# Side-chain requirements for a nanobody against ribosomal protein bS6

The target is bS6, a protein of the small ribosomal subunit in Pseudomonadota. The site considered here comprises several β-strands, their neighbouring loops and a short helical stretch, and it offers both nonpolar and charged side chains. The binder is a nanobody (VHH) of 119 residues.

Target sequence: MPLYEHIFLARQDLTSQQVDELTAQFKGVIEAGGGTVSKAEYWGVKTLAYRIKKNRKAHFTLFNIDAPAPAVAEMERQMGLSEDVMRSLTIRVDALEDSPSVMMMKRDRDERRGDRRRDRDGFGEEAETVEDNA

Starting nanobody: EVQLVESGGGLVQPGGSLRLSCAASGFTSSAAWMSWVRQAPGKGLEWVATIQEVLAGIDYVDSVKGRFTISRDNAKKSLYLQMNSLRAEDTAVYYCARSRNGSIRLAYRGQGTLVTVSS

Modelled complex:
């Protein structure tokens, strides 16, 4: 079954609860289409290089998706109708990365504390095919 | 066929500035995150800054916020890192990397450019 990475941007003025509701909604669309969202990472509010729909920032959320293409297409269709989703991007991939993304490690680098816990995840340890480009 | 070539490193005094460049050749995917990562002597790779080509998202590791600026020029297929107010702890080999979703992938990383910040 095809594998996808998907990122969607929600407008800046949403609360974290509203973002959670969007996440649950779109995860539900994938599941109803016979797919699975194996990772849903909220990356927080990030700055945009230029304004999108008058927003300079957006809530970023990543999904790892294992689903039939029609399920992903339906999720994208519903995202296009949402007033809360500003932009999204779907990439078909050969393998999903289950470890936390480097974006989850953006916080203050306290290497004394990080070294004690698990701070290397998502850095330099991963292999990827060179043919994954769309 | 895809190549990433970093340049612009050198020796600079604390408080100084450098501008790193990354030239990309081969084919280009607009779906990628383009990143700067660095490796200080005796340390592992540290993600520094990233920009998403389609979503326009920009992010930095906290230690460089306000001092470093990532940018790109789509016409020249180039990525830049403007580094101001450099500190000794910024000393590292800097790599340009192409990744999915902020992950650093070894398949597309250049040879690196050395930045040394020393008195």

Both chains are numbered sequentially, without an antibody numbering scheme. All structures and effects on binding described here come from computation rather than experiment. Each mutant is made from, and compared with, the best design so far, called the template.

## CDR2 and the target's strands

The CDR2 substitution L55W scores below the starting design and is not kept. Neither the leucine nor the tryptophan version can be placed reliably on the target, so no contacts can explain the difference.

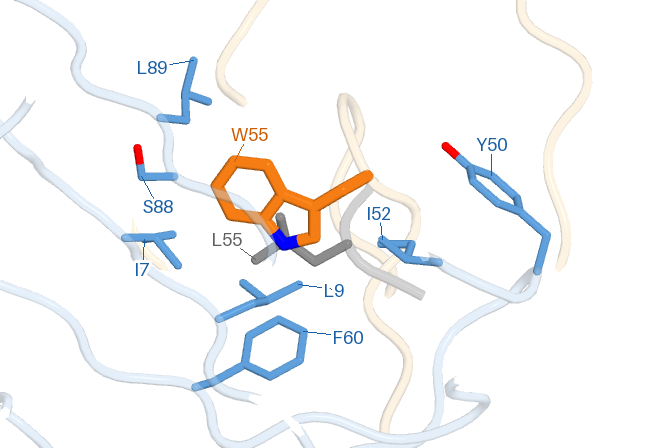
L55W, with the old side chain in gray, the new one in orange and target residues, including Ile7, Leu9 and Leu89, in blue. Only one of the repeated predictions is pictured each time, with dashes for its possible hydrogen bonds; the description keeps to bonds found in a majority of the models.

For G57L, in the same loop, the predicted effect is strongly positive, and this mutant becomes the template. Whereas the glycine version has no dependable placement, binder Leu57 rests against target Phe60. Leucine supplies a nonpolar surface for the aromatic ring and also restricts a flexible backbone; either could help the loop settle.

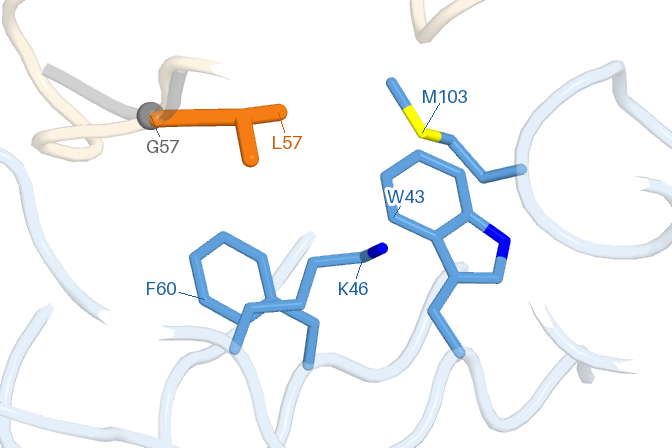
G57L near target Trp43, Lys46, Phe60 and Met103, with the old binder superposed on the new pose.

## The surface around target Trp43

G102A, in CDR3, ranks far higher than the template and is carried forward alongside G57L. Binder Gly102 only grazes target Val102, while the alanine lies against target Trp43 and hydrogen-bonds through its backbone to target Glu5. The nanobody also shifts: its Leu57 reaches target Lys46, its Arg100 loses a salt bridge to Glu5, and its Asp62 leaves the like-charged target Asp110 and trades a salt bridge with target Lys106 for a backbone hydrogen bond and packing. The gain may therefore reflect both the added methyl group and the wider rearrangement.

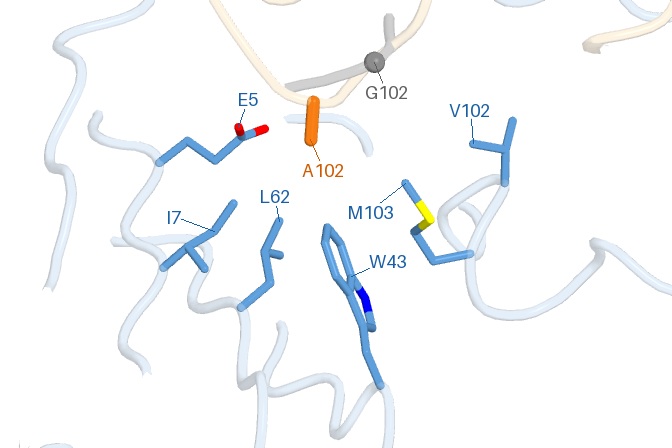
G102A with target Glu5, Trp43 and Val102 among the surrounding residues.

The CDR1 substitution W33M is predicted to impair binding severely. Binder Trp33 spans target Ile7 and Trp43, but methionine keeps only the Trp43 contact. In the altered pose, binder Leu57 and Asp62 also lose contacts with target Lys46 and Lys106, respectively. A slender, flexible chain is apparently a poor replacement for the broad indole ring.

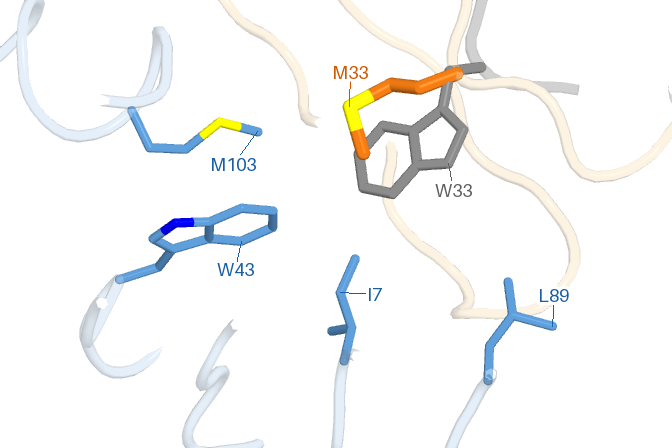
W33M beside target Ile7, Trp43, Leu89 and Met103.

## The tip of CDR2

L55H scores far below the template. Binder Leu55 sits in an aliphatic patch formed by target Ile7, Leu9 and Leu89. Histidine loses Leu9, and binder Ile104 parts from target Val102 as the pose changes. A polar ring probably suits this greasy surface poorly. Since tryptophan also ranks lower, albeit in the uncertain starting complex, the position seems to prefer an aliphatic shape.

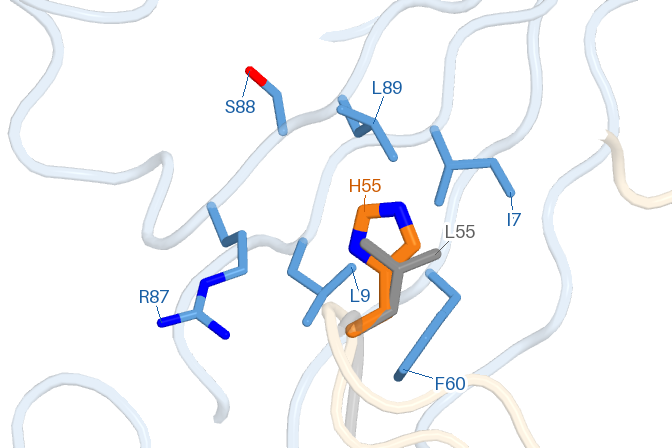
L55H and the target residues around Ile7, Leu9 and Leu89.

The predicted effect of A56V is negative. Binder Ala56 touches target Leu48, Tyr50 and Ile52 and forms a backbone hydrogen bond with target Ala49. Valine retains all of these and adds packing against Ala49, yet the backbones of binder Glu53 and Val54 lose their hydrogen bonds to target Tyr50. The branched side chain plausibly displaces its neighbours, at a cost that exceeds the value of the extra contact.

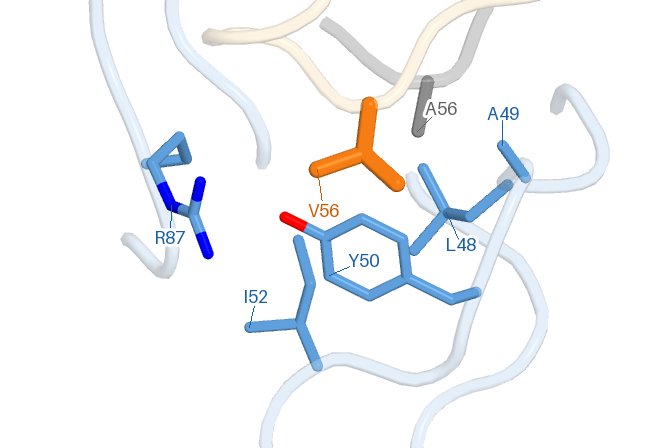
A56V alongside target Leu48, Ala49, Tyr50 and Ile52.

## CDR3 beside target Glu5

N101T is predicted to improve binding and joins G57L and G102A in the template. Binder Asn101 hydrogen-bonds to target Glu5 and lies against both Glu5 and target Val93, whereas threonine keeps only the packing with Glu5. These contacts do not explain the gain. A β-branched residue may favor a useful loop conformation, but that is conjecture.

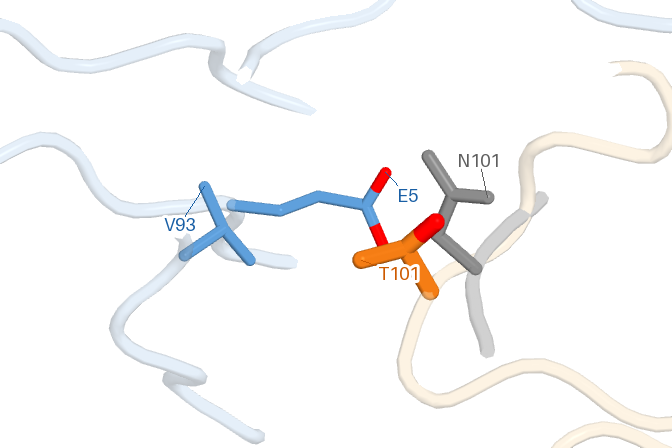
N101T with target Glu5 and Val93.

## The target strand from Arg87 to Arg92

V54I ranks level with the template, which therefore keeps its valine. With either residue, this CDR2 position hydrogen-bonds through its backbone to target Tyr50 and Arg87. Reliance on the main chain may explain the tolerance. A new salt bridge between binder Glu46 and target Arg109 brings no evident net benefit.

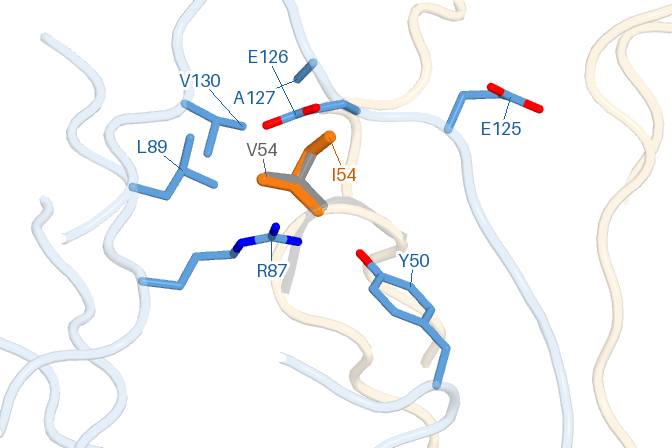
V54I near target Tyr50, Arg87 and Leu89, with the old binder overlaid on the new pose.

R100K, in CDR3, leaves predicted binding essentially unchanged and is not adopted. Binder Arg100 leans on target Ile91 and donates a hydrogen bond to the backbone of target Arg92; lysine preserves only the former interaction. New contacts, from binder Thr101 to target Val93 and from binder Leu106 to target Ala95 and Leu96, may offset the loss.

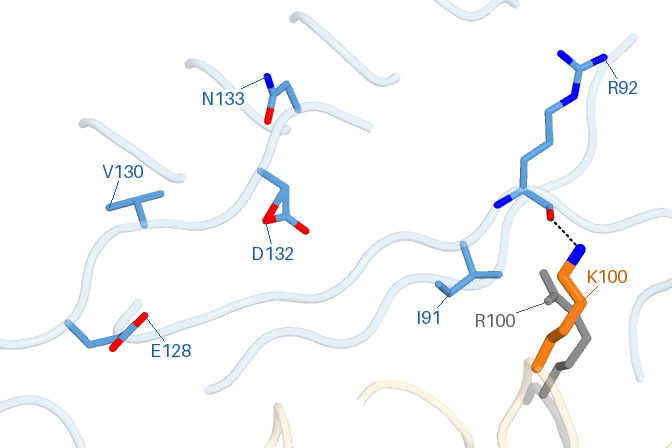
R100K with nearby target residues, including Ile91 and Arg92.

## Target Met103 and the adjacent lysines

The predicted effect of T50S is neutral, and the template stands. Binder Thr50, in CDR2, meets target Met103, which the smaller serine scarcely reaches. Meanwhile, binder Leu57 exchanges target Lys46 for Trp43. The threonine methyl group thus appears dispensable.

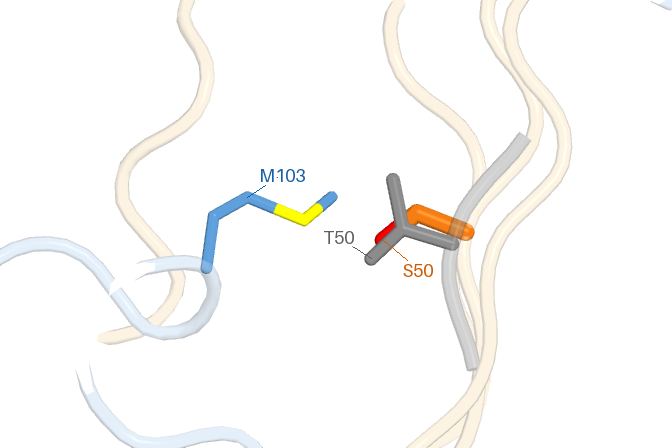
T50S next to target Met103.

D59K scores below the template. Binder Asp59, also in CDR2, forms salt bridges with target Lys46 and Lys106 and touches target Met103. Lysine stays against Met103 and hydrogen-bonds to its backbone, but the salt bridges disappear. Their loss probably outweighs the contacts gained as the binder moves, since a positive side chain cannot complement these lysines.

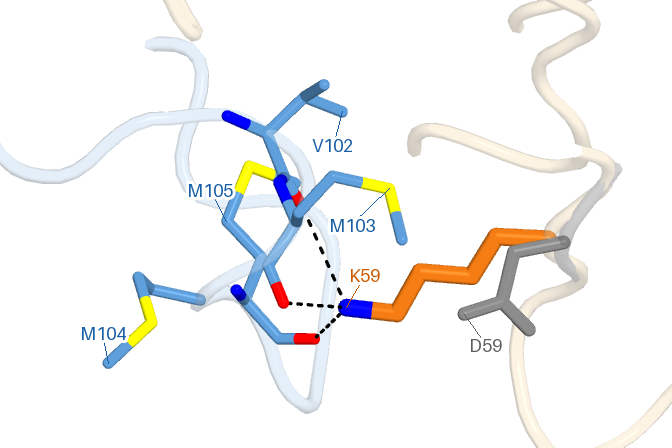
D59K beside target Val102 to Met105, with the old binder superposed on the new pose.

## Around target Leu89 and Ile91

Q52F scores about the same as the template and is not retained. Binder Gln52 makes only marginal contact with target Leu89, whereas phenylalanine settles against it. Binder Leu55 also gains target Arg87, but binder Arg100 slips from target Ile91. The added nonpolar contact in CDR2 may be cancelled by the accompanying shift.

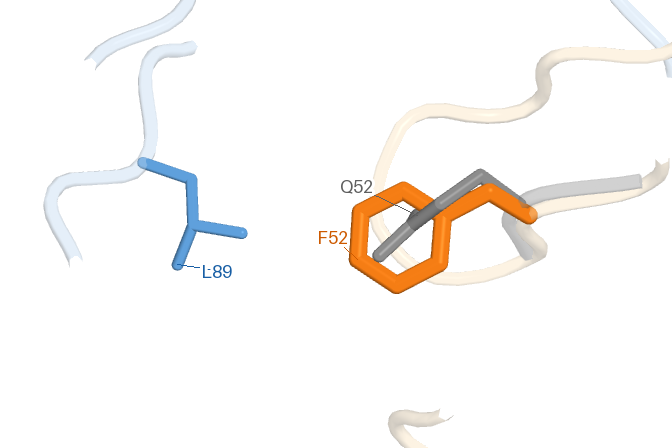
Q52F next to target Leu89.

R100Y is predicted to impair binding. Unlike the arginine, tyrosine hardly engages target Ile91 and makes no hydrogen bond to the backbone of target Arg92. Binder Trp47, in the framework, also separates from target Met103. The rigid ring may be difficult to accommodate without disturbing other parts of the interface.

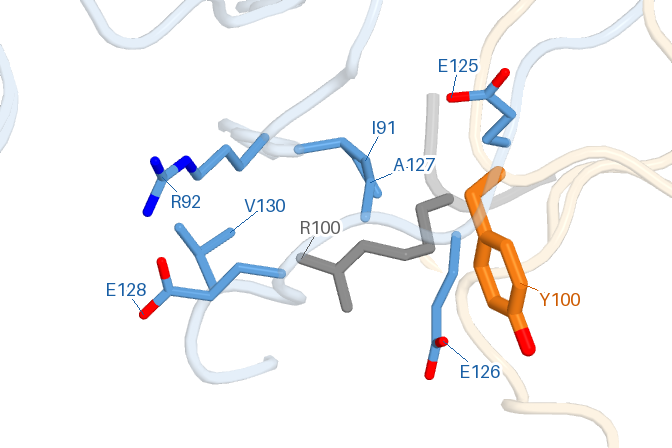
R100Y with target Ile91, Arg92 and the stretch from Glu125 to Glu128.

## The target segment from Glu97 to Lys106

The D59L mutant ranks lower than the template. Leucine maintains the aspartate's contact with target Met103 but cannot pair with target Lys46 or Lys106, and binder Ser103 loses its hydrogen bond to target Glu97. Because both a neutral and a positive replacement fare worse, negative charge is the likely asset at binder position 59.

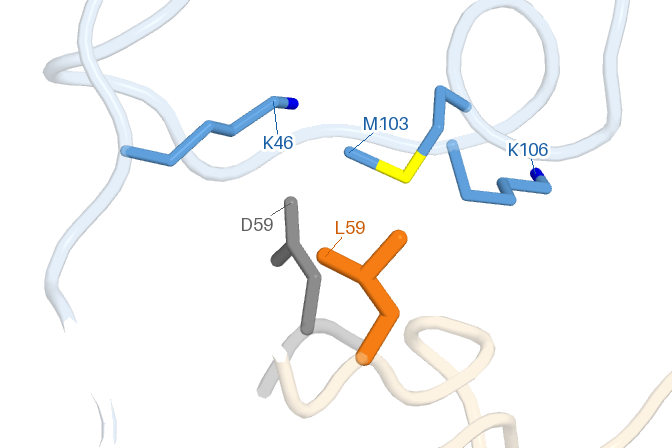
D59L among target Lys46, Met103 and Lys106.

For I104L, in CDR3, the predicted effect is negative. Both isomers contact target Val102 and Phe123, so the immediate partners offer no explanation. The pose does move, breaking the hydrogen bond from binder Ser103 to target Glu97 and the contact of binder Arg100 with target Ile91. Isoleucine's branching may help to position the surrounding loop.

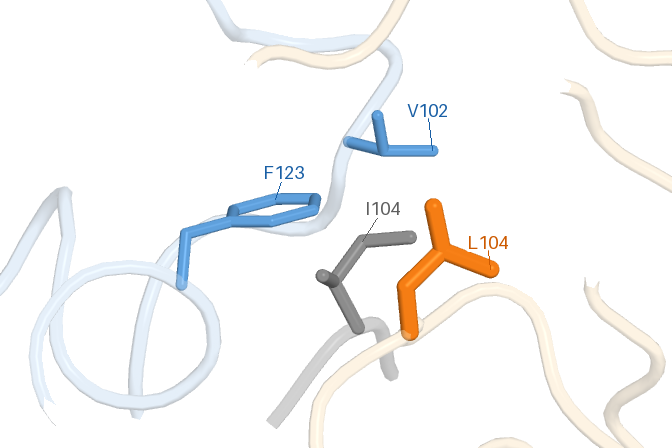
I104L with target Val102 and Phe123.

A102K ranks far lower than the template. The alanine's contact with target Trp43 and its backbone hydrogen bond to target Glu5 both vanish. Lysine instead lies along target Glu97, with its backbone bonded to that of target Val102. Binder Trp47 and Asp59 lose target Met103, and binder Leu57 loses target Lys46. A long, charged chain presumably cannot fit where the methyl group sits and forces a less favorable arrangement.

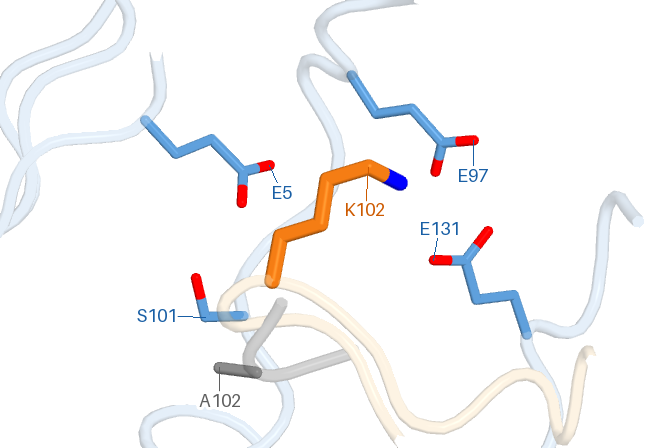
A102K near target Glu5, Glu97 and Ser101, with the old binder overlaid on the new pose.

## The arginines of CDR3

R100N scores on a par with the template and is not carried forward. Asparagine gives up the hydrogen bond to target Arg92 and most of the contact with target Ile91, while binder Thr101 gains target Val93 and binder Leu106 gains target Glu97. The arginine's own contacts therefore seem replaceable. Tyrosine's penalty more plausibly arises from its bulk, or from the lack of the compensating contacts seen with lysine and asparagine.

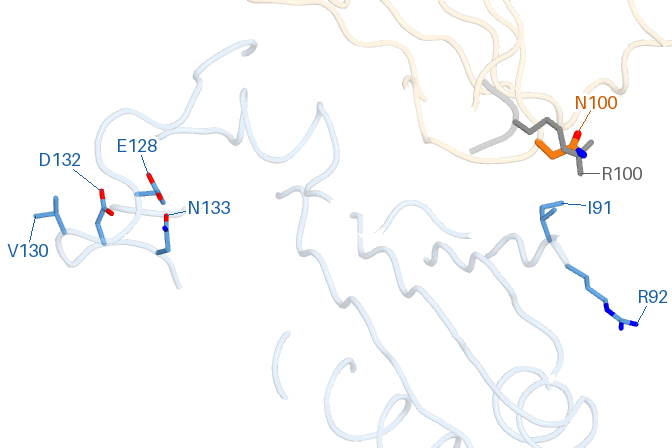
R100N with nearby target residues, including Ile91, Arg92 and Glu128.

R105D is predicted to impair binding. Binder Arg105 rests against target Glu97 and forms a salt bridge with it, whereas aspartate finds no stable partner. The hydrogen bond from binder Ser103 to Glu97 is lost as well. Reversing the charge removes an attraction and may push this part of the loop away from the glutamate.

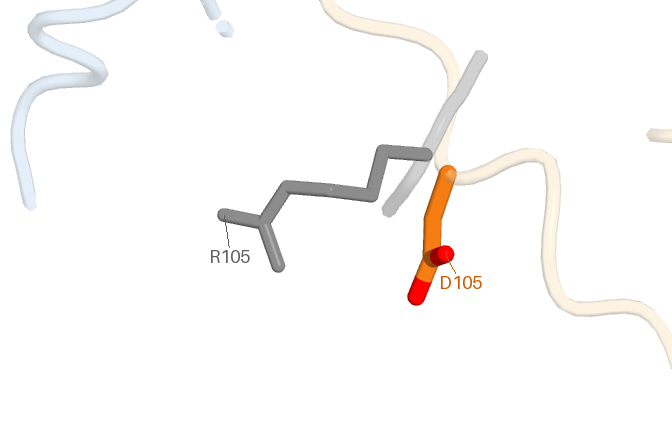
R105D, with the old binder superposed on the new pose and no target residue near enough to be drawn.

## The interface as a whole

The best design overall carries G57L, N101T and G102A. It ranks far higher than the starting nanobody, and its interface is predicted with confidence.

Final nanobody: EVQLVESGGGLVQPGGSLRLSCAASGFTSSAAWMSWVRQAPGKGLEWVATIQEVLALIDYVDSVKGRFTISRDNAKKSLYLQMNSLRAEDTAVYYCARSRTASIRLAYRGQGTLVTVSS

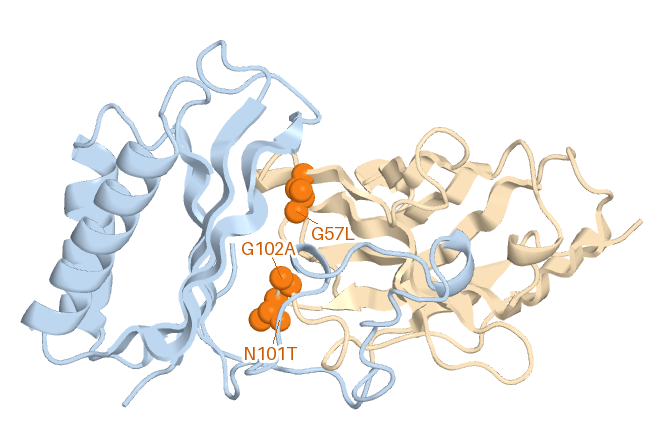
The final complex, with the target in pale blue, the binder in pale orange and the side chains that differ from the start as orange spheres.

The predictions favor a binder with closely fitted nonpolar side chains: Trp33 across target Ile7 and Trp43, Leu55 in the patch of target Ile7, Leu9 and Leu89, Leu57 against target Phe60, and Ile104 against target Val102 and Phe123. Alanine is preferred at binder positions 56 and 102, where the backbone itself hydrogen-bonds to the target, and threonine is preferred to asparagine at 101. Complementary charges complete the interface, with binder Asp59 facing target Lys46 and Lys106, and binder Arg105 facing target Glu97.

Binder positions 50, 52 and 54 tolerate the substitutions tried without gaining from them, and position 100 accepts lysine or asparagine. The predictions argue against tyrosine at 100, histidine or tryptophan at 55, methionine at 33 and leucine at 104, and more generally against enlarging the alanines at 56 and 102 or giving up the matched charges at 59 and 105.